Nanobody mutants against a bacteriocin immunity protein

The target is a bacteriocin immunity protein from Lacticaseibacillus, or possibly one domain of it: MKRKESVLSQLPALIADPTTTGPELEILKHAEERRQKGNNEEGIAYEIRTGLQPLAIGQKLSPKVVDFLTQVASQYLGMGNRGNIIF

The starting nanobody, numbered sequentially along the chain like the target, is: EVQLVESGGGLVQPGGSLTLSCAASGSISGIDSMAWYRQAPGKKRELVAGIHDDGVYIYMDSVKGRFTISRDNAKNSVYLQMNSLRAEDTAVYYCTARTAIPGTDGFYAYWGQGTLVTVSS

Predicted starting complex, target first:
Amino acid sequence: MKRKESVLSQLPALIADPTTTGPELEILKHAEERRQKGNNEEGIAYEIRTGLQPLAIGQKLSPKVVDFLTQVASQYLGMGNRGNIIF
Amino acid sequence: EVQLVESGGGLVQPGGSLTLSCAASGSISGIDSMAWYRQAPGKKRELVAGIHDDGVYIYMDSVKGRFTISRDNAKNSVYLQMNSLRAEDTAVYYCTARTAIPGTDGFYAYWGQGTLVTVSS
């Protein structure tokens, strides 16, 4: 079996992506620093969601970060695919 | 406007080393970050390493421990030291810079022309 890649492995690419905004970047950089130190991924996921939530409420998240947050919530936070069931 | 000029590419044997350089000029005071991307034949362009003005460094996992990005602020230059080169590192390497868009939370991206690195025995 090949090793399954973490959703959080997308962090370097998001941080470098010019469509990522300044406020998003602040949060993503800190999360990546913790990931590089080997911190617990569920704790990092919680930090990501908590930090991005004000931007999400204000509809200020960039499209790639929206997609990333959805994946993080699904994989780590119990906000998974059931939330995506069509009406 | 930002202009980026890469240099340092070439042919090297597996296990060898190269240093890539990227000099920035023009409206450089607004640069938030600089990075190296690469594109191998038939593949998508991918991040290699980046450095931000707050001192944050990022690397793709496959180059960690082998490549080091660094900055010389006096020369407005960014370097990529590449050690322990492998055949799969063969690609055109591009320098990029990101500048803040005034009045927004967004960025412009600028790209150099690229420099070829070939790792072959």

Every structure and outcome here comes from predicting the complex and assessing its interface by computer, not from measurement.

What does Asp54Phe do in the nanobody's CDR2? The mutant underperforms its parent, the starting design, in silico. Asp54 forms a salt bridge with Lys29 on a target helix, and with phenylalanine the complex cannot be modelled reliably. The likely cost is the charge pair, which a neutral ring cannot supply.

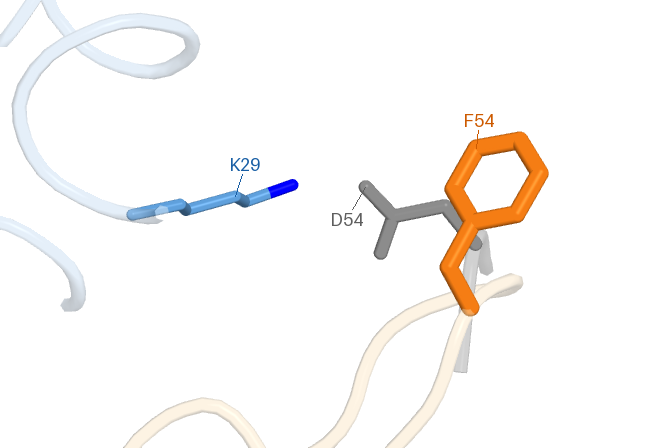
Asp54Phe is laid onto the parent's pose beside target Lys29, with the old side chain gray, the new one orange and the target blue. Dashes in these pictures mark polar contacts in a single prediction; the discussion ignores those that don't recur across predictions.

How do His52Trp and Asp54Ser fare together in CDR2? The pair underperforms in silico. The parent's His52 lies against target Ile15 and Lys29 and hydrogen-bonds to the lysine, whereas the mutant's placement is uncertain. Tryptophan may be too bulky, and serine cannot keep the salt bridge, but the two effects cannot be separated here.

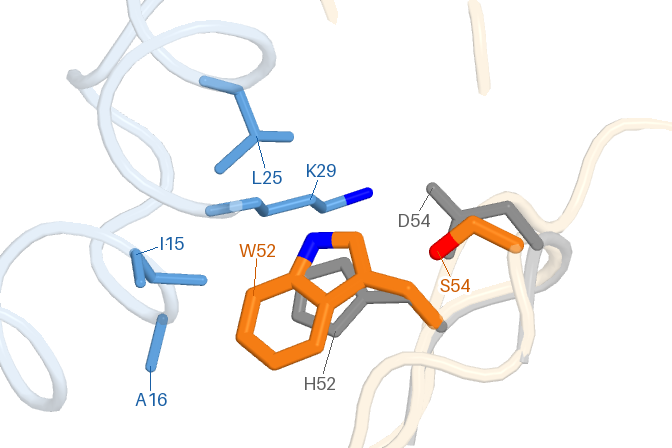
His52Trp and Asp54Ser are overlaid on the parent's pose, with target Ile15, Ala16, Leu25 and Lys29.

What comes of Phe107Leu in CDR3? In silico, it underperforms the parent. The Phe107 ring rests against target Pro18, Thr21, Gly22 and Leu25, where a loop runs into a helix. The mutant yields no dependable model. Leucine is also hydrophobic, so the ring's size and flat shape probably matter.

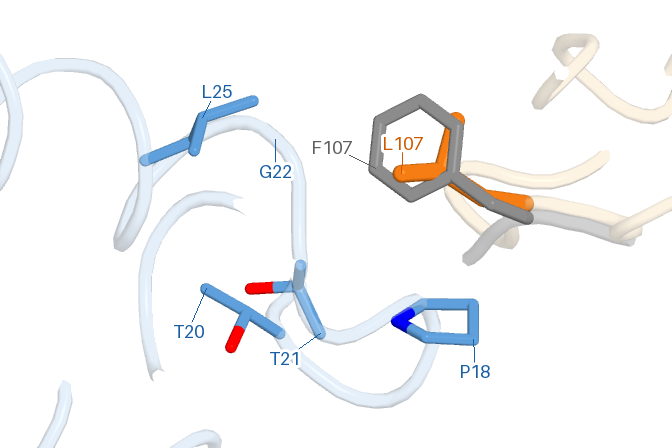
Phe107Leu is shown on the parent's pose, near target Pro18, Thr21, Gly22 and Leu25.

And Phe107Pro, at the same position? This mutant also underperforms in silico, and its position on the target is unresolved. Proline cannot span the surface from target Pro18 to Leu25 as phenylalanine does, and its constrained backbone may also reshape CDR3.

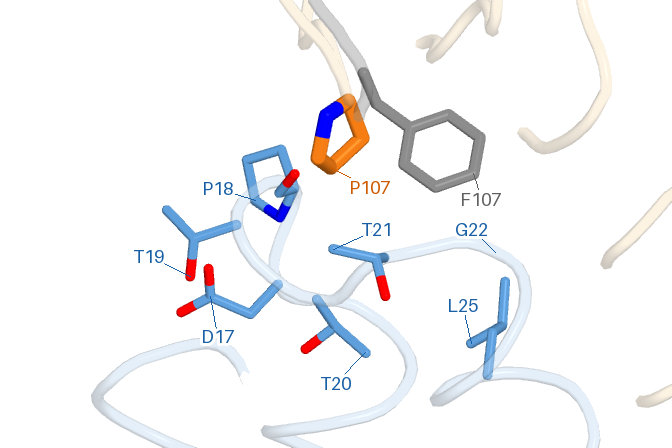
Phe107Pro is laid onto the parent's pose, beside target Asp17 through Gly22 and Leu25.

What about Phe107Val? The parent outperforms it in silico. No trustworthy arrangement emerges for the mutant, but valine is short and branched, and it presumably leaves much of the target patch under the ring uncovered.

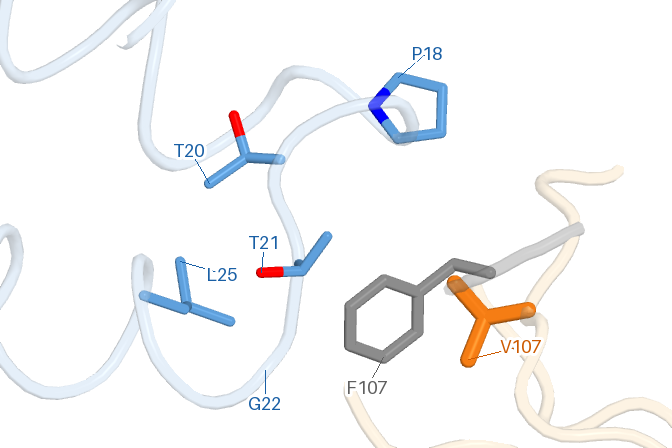
Phe107Val is overlaid on the parent's pose, with target Pro18, Thr20, Thr21, Gly22 and Leu25.

How does the design respond to Asp105Ile in CDR3? It underperforms in silico. Asp105 touches target Thr21 and Pro23, and its backbone hydrogen-bonds to that of target Gly22. The isoleucine model is too uncertain to show what survives. A branched, nonpolar side chain may sit poorly at the start of this helix, the kind of site that often favors small polar residues.

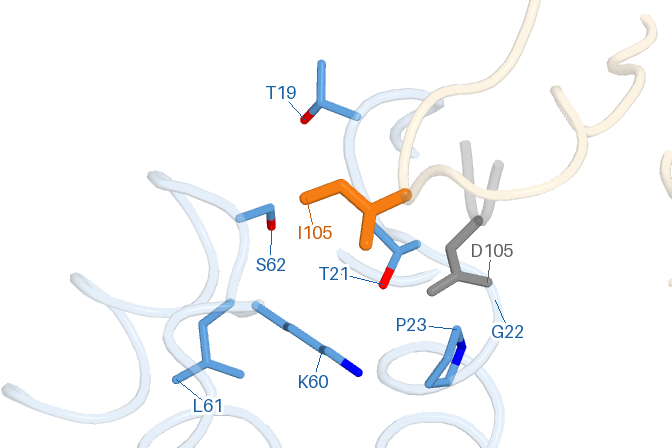
Asp105Ile is shown on the parent's pose, with target residues including Thr21, Gly22 and Pro23.

What is the effect of Val56Met in CDR2? The mutant outperforms the parent in silico and takes its place. Valine touches only Lys29 of the target, while the longer, flexible methionine also reaches Glu32 on the same helix. Elsewhere, the backbone of nanobody Tyr57 gains a hydrogen bond to target Gln36, and nanobody Lys64 comes near the similarly charged target Arg35. Broader coverage of the helix seems to outweigh that possible repulsion.

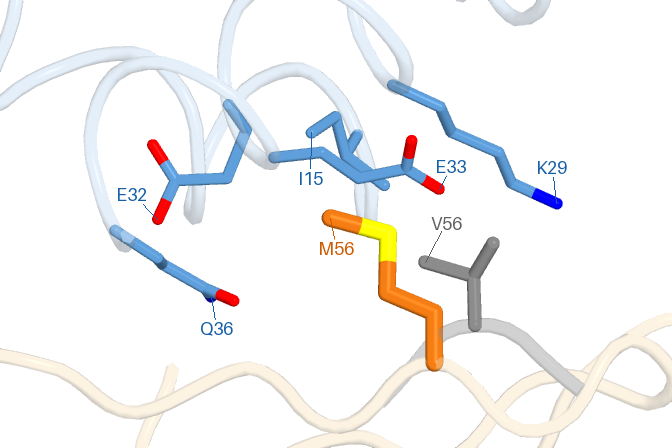
Val56Met appears with target Ile15, Lys29, Glu32, Glu33 and Gln36.

Where does Ala100Arg, in CDR3, leave the design? It outperforms in silico, so Arg100 joins Met56 in the parent. Neither alanine nor arginine holds a consistent contact with the target, so the contacts do not explain the gain.

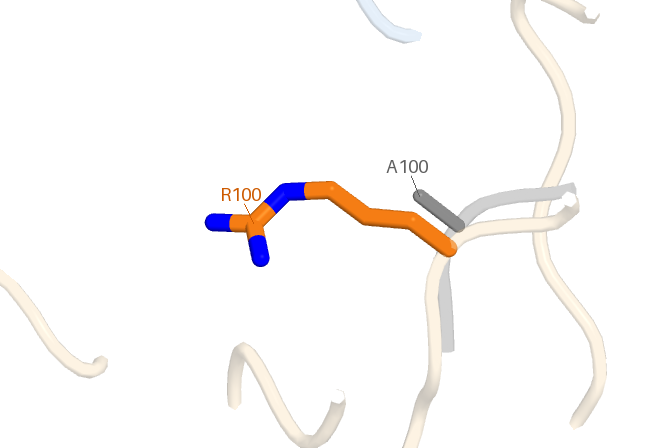
Ala100Arg is shown with no target residue near enough to draw.

What happens when His52Asn in CDR2 is combined with Arg98Lys in CDR3? The mutant underperforms by a wide margin in silico. In the parent, His52 rests against target Ile15 and Lys29, while Arg98 hydrogen-bonds to the backbone of target Ile15 and leans on Pro18. The mutant cannot be placed with confidence. Asparagine offers less packing surface, and lysine keeps the charge but lacks arginine's flat, hydrogen-bonding tip. Either mutation, or both, could be responsible.

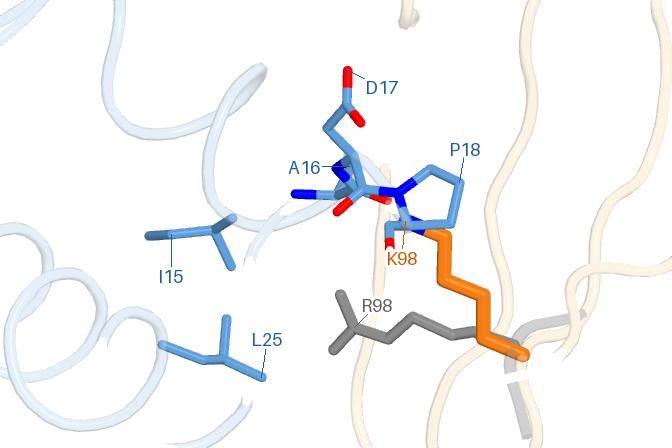
Arg98Lys is laid onto the parent's pose, near target Ile15, Asp17 and Pro18.

How does Phe107Thr compare with the parent? It underperforms heavily in silico. The ring's packing against target Thr21, Gly22 and Leu25 gives way to a hydrogen bond from threonine to the backbone of target Pro18. Nanobody Arg98 gains a bond to the backbone of target Asp17, but nanobody Asp105 loses its backbone bond to target Gly22. The new polar contacts apparently cannot make up for the lost packing and backbone pairing.

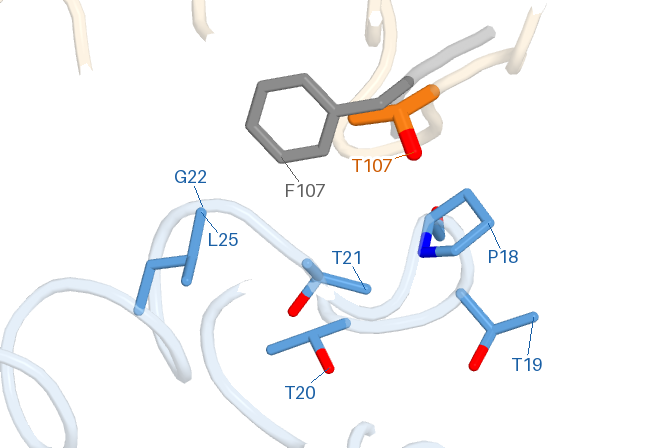
Phe107Thr appears beside target Pro18 through Gly22 and Leu25.

What follows from Tyr57Lys in CDR2? This mutant outperforms in silico and becomes the parent. Both residues hydrogen-bond to target Gln36 through the nanobody backbone, a contact that needs no particular side chain. With that bond unchanged, the reason for the improvement is unclear.

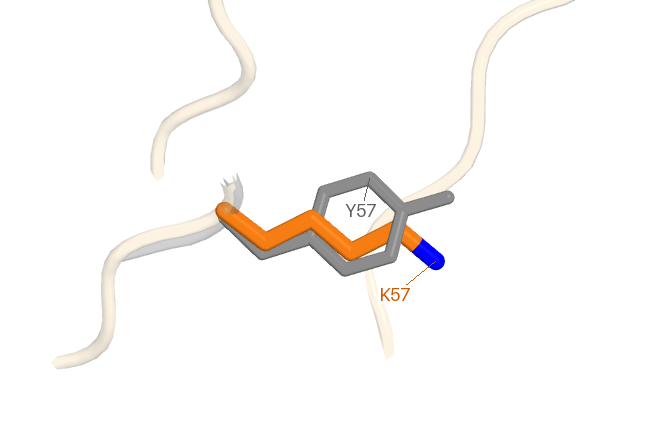
Tyr57Lys is shown without target residues, none being close enough to draw.

What do His52Leu in CDR2 and Tyr108Lys in CDR3 do together? They outperform the parent in silico, and both are carried forward. Leucine nestles against target Ile15 and Lys29 as histidine does, position 108 has no lasting target contact before or after, and nanobody Ile58 loses touch with target Ala16. Leucine may suit the nonpolar surface of Ile15 and the Lys29 carbon chain, but neither mutation is tested alone, so neither can take the credit.

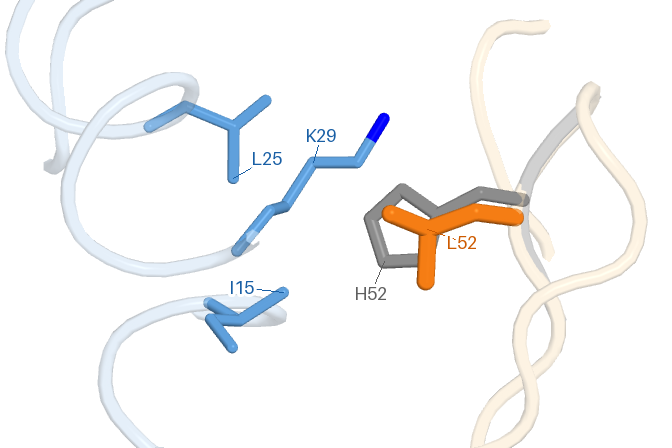
His52Leu appears with target Ile15, Leu25 and Lys29.

How does Arg98Trp fare? In silico, the mutant greatly underperforms. The parent's Arg98 bonds to the backbone of target Ile15 and lies against Pro18, while the tryptophan version has no reliably predicted binding mode. A bulky, rigid ring probably cannot reproduce arginine's reach and hydrogen-bonding geometry.

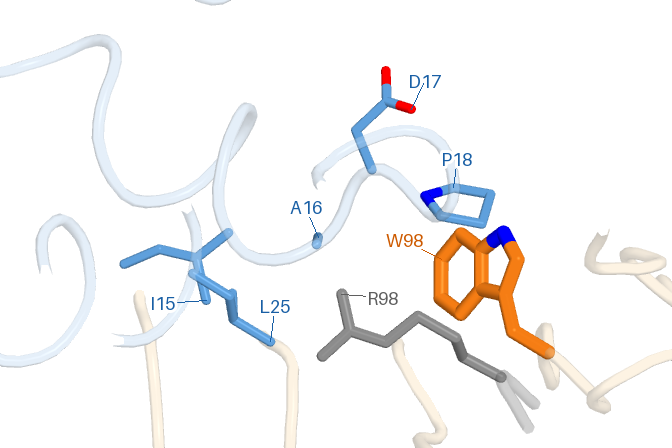
Arg98Trp is shown with target Ile15, Ala16, Asp17, Pro18 and Leu25.

What results from pairing Gly103Tyr with Asp105Ser in CDR3? The mutant roughly matches the parent in silico and is not kept. Position 103 makes no steady target contact with either residue. Ser105 preserves the backbone bond to target Gly22 but drops aspartate's contact with Pro23. This suggests that a negative charge at 105 is dispensable, although the two mutations could be offsetting each other.

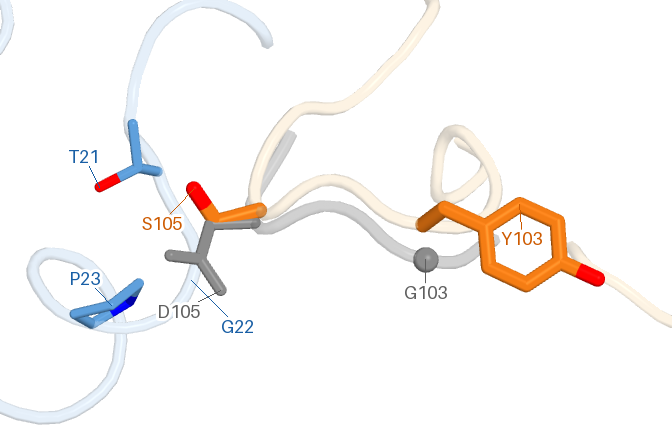
Gly103Tyr and Asp105Ser appear with target Thr21, Gly22 and Pro23.

What does Phe107Leu do in the current parent? It underperforms severely in silico. Here phenylalanine fits against target Pro18, Thr20, Thr21, Gly22 and Leu25, whereas leucine only grazes Pro18, Thr20 and Leu25. That supports the idea that this patch needs a broad ring, and that hydrophobicity alone is not enough.

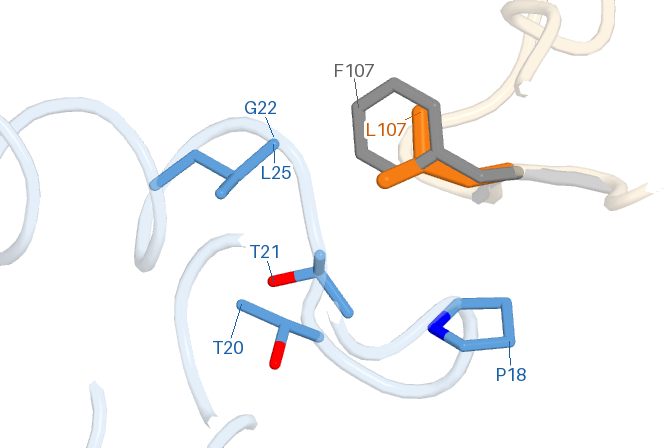
Phe107Leu is shown among target Pro18, Thr20, Thr21, Gly22 and Leu25.

How does Arg100Ile affect the design? It performs about level with the parent in silico, and Arg100 stays. Arginine only brushes target Gly22, and isoleucine has no persistent contact. Since a nonpolar residue does about as well, the earlier gain over alanine is unlikely to depend on positive charge.

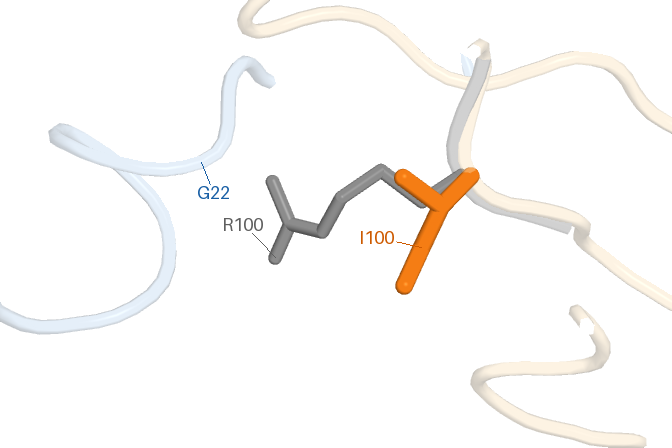
Arg100Ile appears near target Gly22.

The best design overall carries His52Leu, Val56Met, Tyr57Lys, Ala100Arg and Tyr108Lys. It far outperforms the starting nanobody in silico, and its interface is predicted with confidence.

Its sequence is: EVQLVESGGGLVQPGGSLTLSCAASGSISGIDSMAWYRQAPGKKRELVAGILDDGMKIYMDSVKGRFTISRDNAKNSVYLQMNSLRAEDTAVYYCTARTRIPGTDGFKAYWGQGTLVTVSS

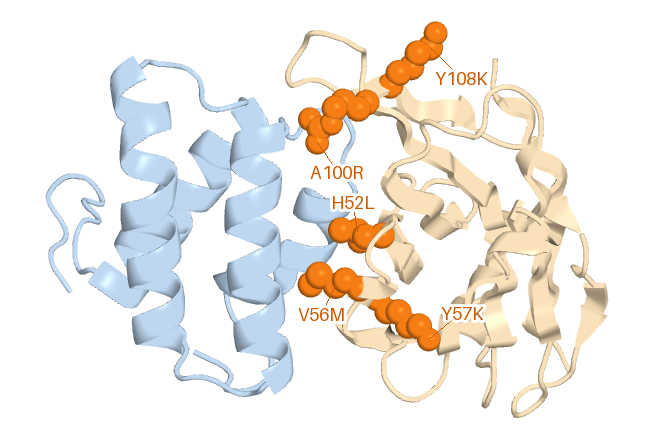
The whole final complex is shown with the target pale blue, the nanobody pale orange and the side chains that differ from the start as orange spheres.

What, then, does this target want from a binder? At the target's loop and helix junction, from Pro18 to Leu25, the predictions favor the aromatic ring of nanobody Phe107. Beside it they favor Arg98, which reaches the backbone of target Ile15, and a residue at 105 that keeps the backbone bond to target Gly22. Aspartate does this, as does serine in a double mutant.

Along the target helix bearing Lys29, the predictions favor an acidic nanobody Asp54 to pair with that lysine and a long, flexible Met56 that extends to target Glu32 and Glu33. A medium-sized residue at 52, leucine in the best design, covers target Ile15 and Lys29. Nanobody Leu47 and Ile58 against target Pro12, Ala109 against target Pro18, and the salt bridge from Asp61 to target Arg35 round out the modelled interface, though none is varied here. The predictions also favor Lys57 and arginine or isoleucine at 100, for reasons the contacts do not reveal, while Lys108 is assessed only alongside Leu52.

The predictions argue against smaller, nonaromatic residues at nanobody position 107, tryptophan at 98, phenylalanine at 54 and isoleucine at 105. They also disfavor His52Trp with Asp54Ser, and His52Asn with Arg98Lys, as pairs. What they favor is keeping Phe107, Arg98 and Asp54 in place while extending CDR2's packing along the target helix.